Scientist: I want to understand what a binder needs on one patch of a DUF4760 domain-containing protein from Actinomycetes. The patch spans exposed helix faces and a neighbouring loop. It is rich in arginine and glutamine, with an aspartate, prolines and valines in the loop. The starting binder is an antibody Fv, with each chain numbered sequentially.

Target: MVLSLYAFIHSRRKDKRDLFLRMHEQLVSPDKQRGRRLIYDMAATGRSVDDLTADEYEAINNALAYLDVLGVYYNNRYIRREDVMEMWALPIVRLMQAARPFLEHRDENQGTPVWPRLRNLAEDAQRYLRHNDIPVRPVTSLRGPSNP
Starting design: VH: DVQLQESGPSLVKPSQTLSLTCSVTGDSVSKGKWSWIRKFPGNRLEYMGYVNKSGNAHYNPSLKSRISITRDTSKNQYYLDLNSVTTEDTATYYCANHDLDYWGQGTLVTVSA VL: DIVLTQSPATLSVTPGNSVSLSCRASQSVLNSLHWYQQKSHESPRLLIKAASTLESGIPSRFSGSGSGTDFTLSINSVETEDFGMYFCQQDLFEPVTFGGGTKLEIK

In silico complex, binder last:
């Protein structure tokens, strides 16, 4: 009984690590990084959502949509919440701030807020940053991208 | 449940140090983060800074290292020191927790010759 | 620093009517925007946390809405006890900043 419980717990921990690694690899893939970079470029330049090409729109949409999937796994504890917060809390908060015009556009088209799990994840990320005394800087200059 | 109470002088002369004490009851100073806020004449609120659970302080840059926030966990108190005050530092000073949902009653400090 | 601009500066209302108070942030603060009431000779009292979450013990006639840069505090059927100052506050960016306030007064 005790050995059976130990084996079960060990298997669950391994599965969570494997899943987190797989999701992280997708998050940092070239197409997801491009989508996030476009979001930051829009914020820095004031470029309108209406001026995006179809490819640019899709890249932004895919980057945000995958973060919403991360929110699902986070909420259900399929992955360790601490790992998500340690690596992604600051990027998520900065990204949500920078993506405001795109999010407003999507919300208006749908008639309801899009990506509710990403929004919940961002709220937890904000609390995490406050509790850990991690400052968030305003989006006023994008000289060189240091954001994931 | 948590109560905060400011104490200290109500009159301070220019160039002196303004020193205030916040006494906390209903919670341990060592287990929380604790803030100072002031309200100027004309209803302008300014967040001054806080001390965290490790005893490290974080300050509003506008106070340009004139400020010190410290604590004494054995007395369950934390403190504000504001150096080199001028008449522009005349305000009602509040202590509060970091989330700003528990506030002291406030103490008016007048800086006048 | 993030500037929070509240409007109007003064709002005169007859008890029983409803009002809306505006707070506009100089950059998006997501939902990290909070509303306080301060009556004469009292400390600020938290009304609304995180743009729209009503604090325990606050009457349901108060509500908050908005996100990003544009936020609204609504008071449905104003009561005489509601007159006083109202402040918004953001804590996404350091330093924490407050709005200039809206005075709610009897018409």
């Amino acid at each position: 009984m005790v050995l059976s419980l130990y084996a079960f717990i060990h298997s669950r921990r391994k599965d969570k690590r494997d899943l987190f690694l797989r999701m992280h690899e997708q998050l940092v893939s070239p197409d997801k990084q491009r989508g996030r970079r476009l979001i930051y470029d829009m914020a820095a330049t004031g470029r309108s959502v209406d001026d995006l090409t179809a490819d640019e729109y899709e890249a932004i949409n895919n980057a945000l949509a995958y973060l919403d999937v991360l929110g699902v796994y986070y909420n259900n504890r399929y992955i360790r919440r601490e790992d998500v917060m340690e690596m992604w809390a600051l990027p998520i908060v900065r990204l949500m701030q920078a993506a405001r015009p795109f999010l407003e556009h999507r919300d208006e088209n749908q008639g309801t807020p899009v990506w509710p799990r990403l929004r919940n994840l961002a709220e937890d990320a904000q609390r995490y940053l406050r509790h850990n005394d991690i400052p968030v800087r305003p989006v006023t200059s994008l000289r060189g991208p240091s954001n994931p | 449940d948590v109560q905060l109470q400011e104490s200290g002088p109500s009159l301070v002369k220019p160039s002196q140090t303004l020193s205030l004490t916040c006494s906390v009851t209903g919670d341990s100073v060592s287990k929380g983060k604790w803030s100072w806020i002031r309200k100027f004449p004309g209803n302008r609120l300014e967040y001054m800074g806080y001390v965290n659970k490790s005893g490290n302080a974080h300050y509003n840059p506008s106070l340009k290292s004139r400020i010190s926030i410290t604590r004494d966990t054995s007395k369950n108190q934390y403190y504000l020191d504001l150096n080199s005050v001028t008449t522009e530092d005349t305000a009602t000073y509040y202590c509060a927790n970091h989330d700003l949902d528990y506030w002291g009653q406030g103490t008016l400090v007048t800086v006048s010759a | 620093d993030i500037v929070l601009t509240q409007s109007p500066a003064t709002l005169s209302v007859t008890p029983g009517n409803s009002v809306s108070l505006s707070c506009r942030a100089s950059q998006s603060v997501l939902n990290s925007l909070h509303w306080y009431q301060q009556k004469s000779h009292e400390s600020p009292r938290l009304l609304i946390k995180a743009a729209s979450t009503l604090e325990s013990g606050i009457p349901s006639r108060f509500s908050g809405s908005g996100s990003g840069t544009d936020f609204t505090l609504s008071i449905n059927s104003v009561e005489t006890e509601d007159f006083g100052m109202y402040f918004c506050q953001q804590d996404l960016f350091e330093p924490v900043t407050f709005g200039g306030g809206t005075k709610l007064e009897i018409k």

How does it sit there?

Colleague: Everything here about structure and binding is computed, not measured. In the model, VH covers the aspartate: K33 forms a salt bridge with target D133, Y50 and N52 hydrogen-bond to it, and H58 touches it. VL covers the rest. N31 and S32 hydrogen-bond to target Q126, D91 pairs with target R130, and F93 lies across target Q97, V136, R137 and P138.

Scientist: I need a binder at least as good as the current lead, which for now is the start. Does the VL D91T variant clear that bar?

Colleague: Yes, it is predicted to surpass it, so T91 is carried forward. D91 made a salt bridge with target R130; T91 only touches that arginine. VL L30 gains contact with target V93, and the S32 backbone gains a hydrogen bond to target Q126. Losing a salt bridge should cost something, so the contacts don't fully explain the gain.

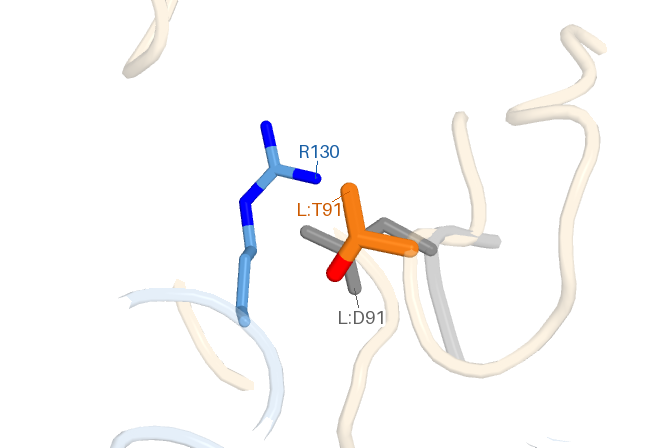
VL D91T beside target R130, with the old side chain gray, the new one orange and the target's residues blue. Each close-up shows one of several predicted models, with close polar atoms joined by dashes; some don't hold up in repeat predictions, and the text doesn't count them.

Scientist: Categorise VL E94V: affinity-enhancing, affinity-reducing or affinity-neutral?

Colleague: Affinity-reducing, by prediction, so E94 stays. E94 rests against target P135. V94 keeps that contact, adds target R137 and pairs backbone to backbone with target V136. The contact list therefore looks richer, not poorer. My inference is that the swap gives up a negative charge that suits an arginine-rich surface.

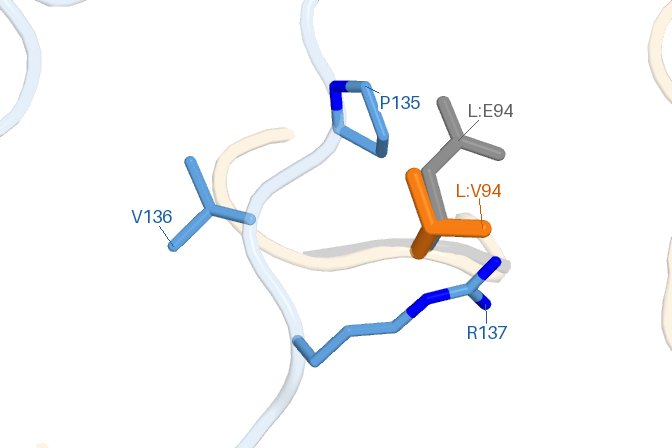
VL E94V with target P135, V136 and R137.

Scientist: Might the VL L92W variant be expected to bind the target more poorly?

Colleague: Yes, much poorer binding is expected, and the current lead stands. L92 makes only light contact with target V93, Q126 and V136. W92 reaches V93, M96, Q97, A122 and Q126 on the target, but the whole binder shifts. VH H58 leaves target D133, the VH H98 backbone loses its hydrogen bond to target R130, and VL Q27 loses its own to target Q97. Tryptophan is probably too big for this spot.

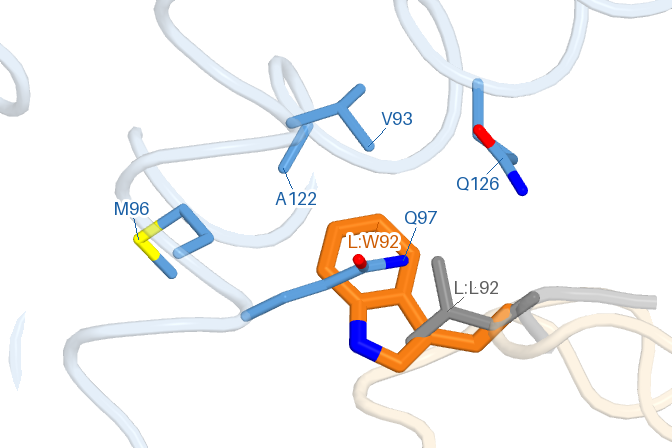
VL L92W with target V93, M96, Q97, A122 and Q126, the old binder laid onto the new pose.

Scientist: Is the variant pairing VL N31K with VL F93M a gain or a loss for binding, in your view?

Colleague: Seemingly a large loss, as modelled, so neither swap is kept. N31 hydrogen-bonds to target E123 and Q126, while F93 covers target Q97, V136, R137 and P138. The model can't place the variant reliably, so there are no new contacts to compare, and the blame can't be divided between the two swaps.

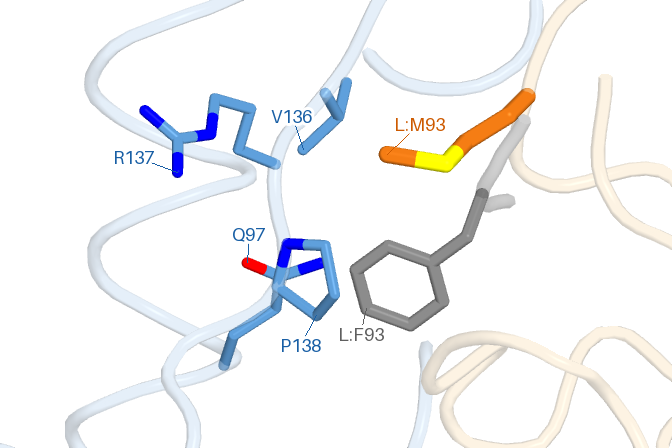
VL F93M with target Q97, V136, R137 and P138.

Scientist: Does VH N52W together with VL F93I match or beat the current lead?

Colleague: No, it is predicted to fall far short, and the lead is unchanged. N52 hydrogen-bonds to target D133, and F93 spans the loop residues from V136 to P138 as well as target Q97. Again no trustworthy pose emerges. Tryptophan can't replace both of asparagine's polar groups, which may matter beside an aspartate, but the pairing leaves each swap's share unknown.

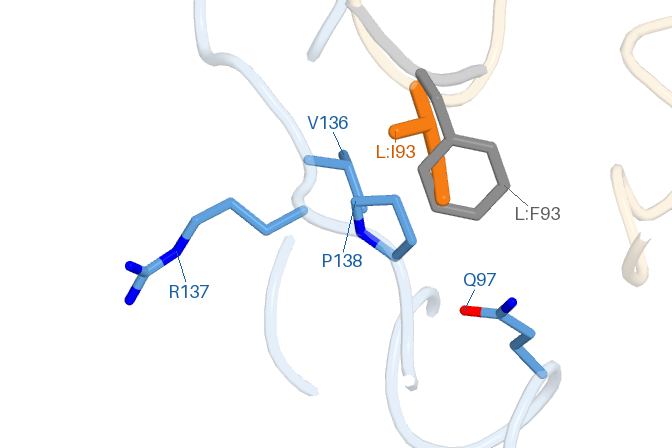
VL F93I with target Q97, V136, R137 and P138, the variant laid onto the earlier design's pose.

Scientist: Categorise VL L92I: enhancing, reducing or neutral?

Colleague: Affinity-enhancing, by prediction, and I92 joins T91 in the current lead. Where L92 made light contact, I92 settles firmly against target V93 and Q126, and neighbouring VL F93 also gains target V93. The likely reason is that isoleucine stays greasy and modest in size, which suits a valine.

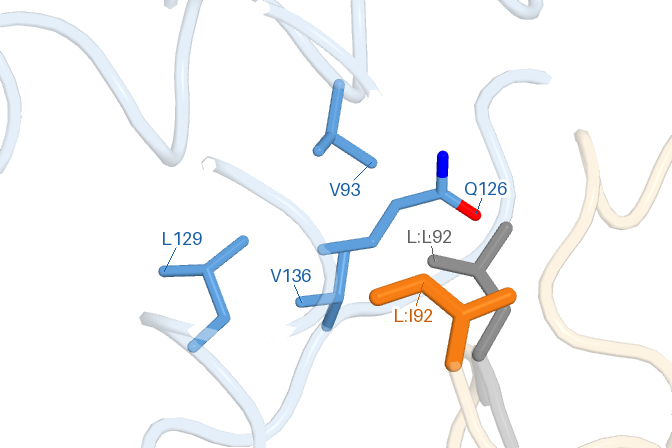
VL L92I with target V93, Q126, L129 and V136.

Scientist: Would you expect VL T91R with VL F93P to bind more poorly?

Colleague: Yes, far more poorly, according to the prediction, so both swaps are dropped. T91 touches target R130, and F93 covers target V93, Q97, V136, R137 and P138. The variant has no dependable pose. R91 would put a positive charge near target R130, a plausible source of repulsion, while P93 would lose the aromatic ring. Which matters more can't be told.

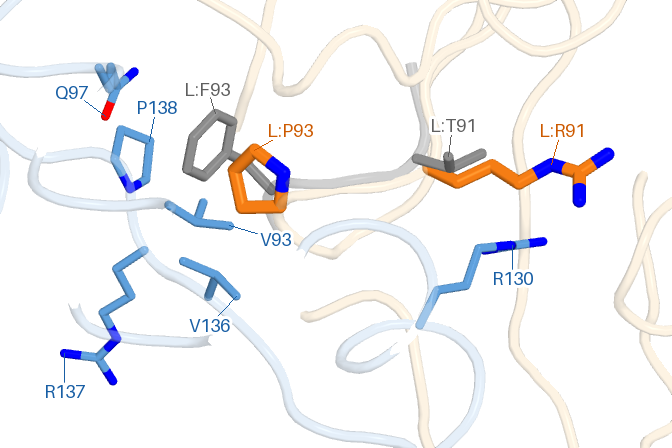
VL T91R and VL F93P with target residues including R130, V136, R137 and P138, the variant laid onto the earlier design's pose.

Scientist: And VH N52R with VL L30W, gain or loss?

Colleague: Seemingly a heavy loss, in the model's view, and the current lead holds. N52 hydrogen-bonds to target D133; L30 nestles among target V93, M96, Q97 and Q126. The variant's placement is unreliable. An arginine near an aspartate sounds attractive on charge alone, so the contacts don't explain the failure, and neither swap can be singled out.

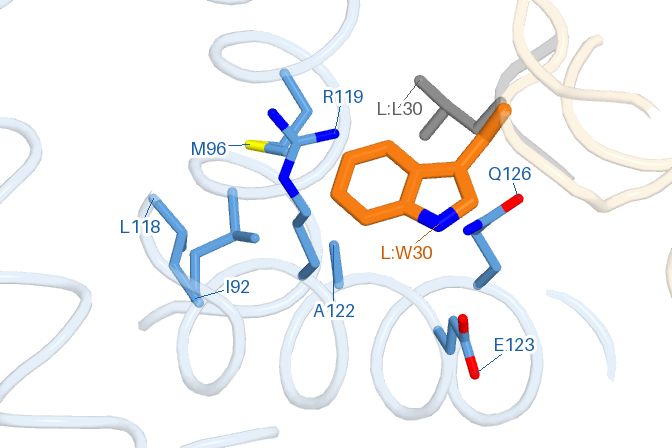
VL L30W with target residues including M96, A122, E123 and Q126, the variant laid onto the earlier design's pose.

Scientist: Does VL F93V, on its own, clear the bar?

Colleague: No, it is predicted to fall short, so F93 remains. F93 touches five target residues: V93, Q97, V136, R137 and P138. The replacement valine keeps only P138. VL Q27 gains a hydrogen bond to the backbone of target V139, and VL I92 reaches target V136, but that seems not to compensate. A smaller side chain with no ring probably covers too little.

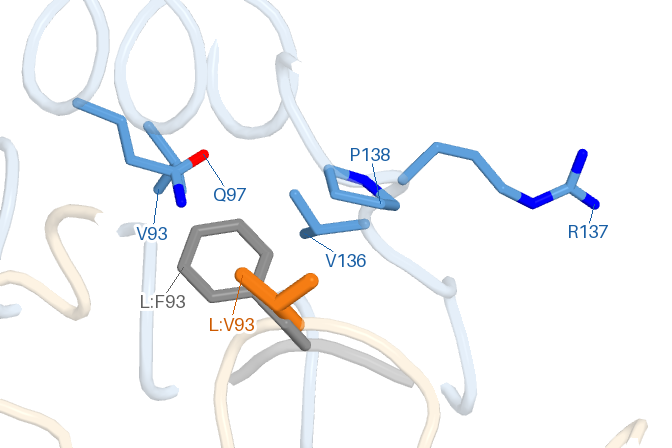
VL F93V with target V93, Q97, V136, R137 and P138.

Scientist: Categorise the double swap VH H58F and VH H98F.

Colleague: Affinity-enhancing, by prediction, and both phenylalanines enter the current lead. Yet the listed contacts are the same before and after: residue 58 touches target D133, while residue 98 rests on target R130 and hydrogen-bonds to it through its backbone. The contacts don't explain the gain, and the two swaps were never separated.

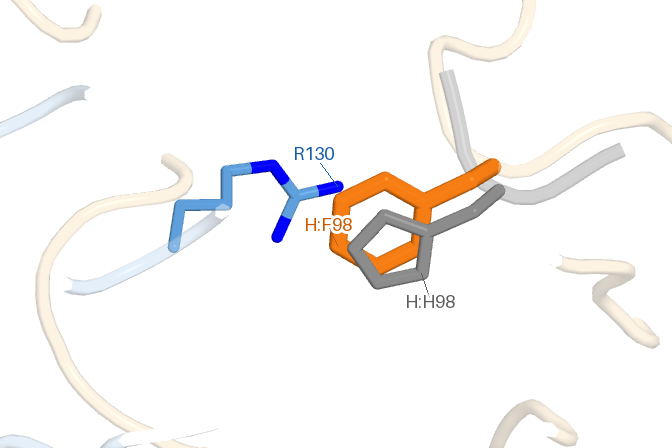
VH H98F beside target R130.

Scientist: Might VL E94S bind more poorly?

Colleague: Yes, poorer binding is expected, so E94 stays again. E94 touches target P135 and pairs backbone to backbone with target V136. S94 keeps the pairing but loses the proline. VL N31 gains a hydrogen bond to target E123, while the N31 and S32 backbones lose theirs to target Q126. Like valine, serine lacks glutamate's negative charge, which fits the earlier inference.

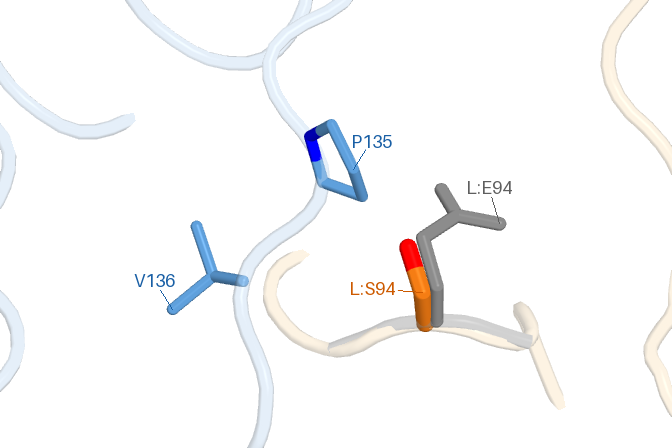
VL E94S with target P135 and V136.

Scientist: VL I92L with VL F93V: gain or loss?

Colleague: Seemingly neither; the prediction is a wash, and the current lead is kept. L92 holds target V93 and Q126 and adds Q97, just as V93 of VL gives up Q97 but keeps target V136, R137 and P138. Elsewhere, VH K33 gains a hydrogen bond to the backbone of target R130, while the VH F98 backbone loses its own to that residue. Gains and losses may roughly cancel.

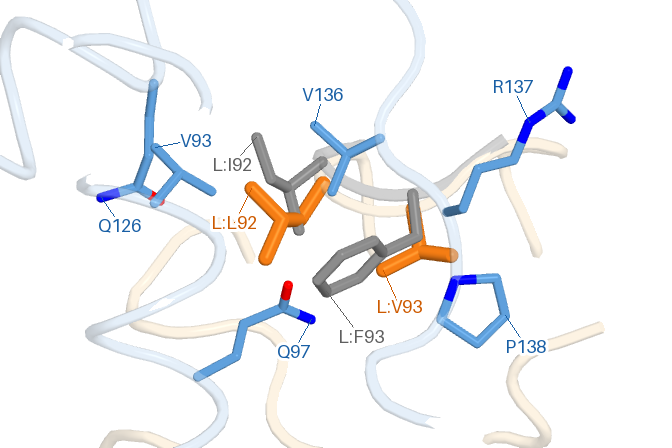
VL I92L and VL F93V with target V93, Q97, Q126, V136, R137 and P138.

Scientist: Does VL S28H clear the bar?

Colleague: No, it is predicted to fall far below it, and S28 stays. S28 touches target Q97 and hydrogen-bonds to it through its backbone. H28 touches target Q97 and R100 but loses that bond. VL L30 also leaves target Q97, and the N31 and S32 backbones lose their bonds to target Q126. The larger histidine probably disturbs a close fit.

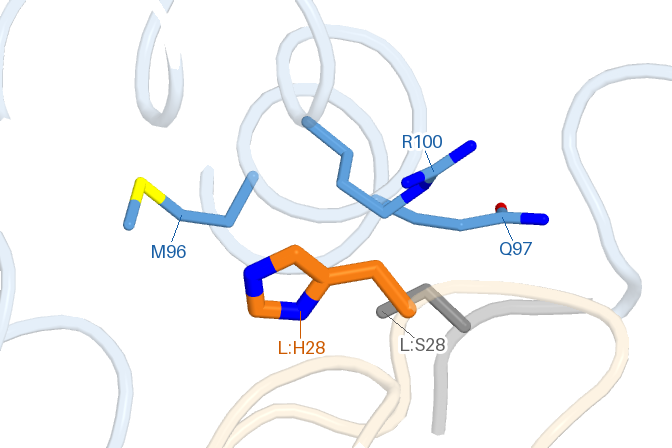
VL S28H with target M96, Q97 and R100.

Scientist: Categorise VL F93V alone, now that VH carries F58 and F98.

Colleague: Affinity-reducing, by prediction, so F93 is retained. The valine keeps target V136, R137 and P138 but loses Q97. VH K33 again gains the backbone of target R130, and the VH F98 backbone again loses it. Since I92L with F93V came out level, L92 may partly make up for the smaller neighbour, though I92L was never tried alone.

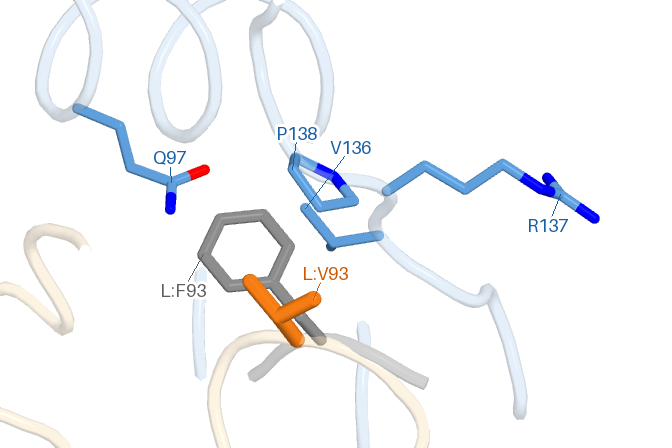
VL F93V with target Q97, V136, R137 and P138.

Scientist: So which design is best overall?

Colleague: The one carrying VL D91T and L92I with VH H58F and H98F. It is predicted to bind far better than the start.

Final design: VH: DVQLQESGPSLVKPSQTLSLTCSVTGDSVSKGKWSWIRKFPGNRLEYMGYVNKSGNAFYNPSLKSRISITRDTSKNQYYLDLNSVTTEDTATYYCANFDLDYWGQGTLVTVSA VL: DIVLTQSPATLSVTPGNSVSLSCRASQSVLNSLHWYQQKSHESPRLLIKAASTLESGIPSRFSGSGSGTDFTLSINSVETEDFGMYFCQQTIFEPVTFGGGTKLEIK

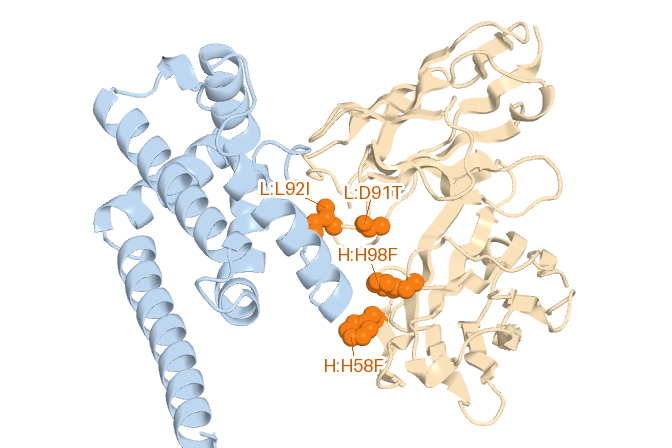
The whole final complex, target pale blue and binder pale orange, with the changed side chains as orange spheres.

Scientist: What does this target want from a binder?

Colleague: The predictions favor these features:

On VH, keep polar or positive partners for target D133: K33, Y50 and N52. K33 and Y50 were never varied, and N52 was changed only alongside other swaps, so that rests mainly on contacts. Phenylalanines at 58 and 98 are favored as a pair.

On VL, keep a large aromatic at 93 to span target Q97 and the V136 to P138 stretch; no replacement there beat it. At 92, use a mid-sized greasy side chain against target V93 and Q126, and avoid tryptophan. At 91, small, uncharged threonine beats aspartate beside target R130. At 94, keep glutamate, and at 28, keep small serine. L30 and N31 make useful contacts with the helices, but their swaps were tested only in pairs, so the case for keeping them is weaker.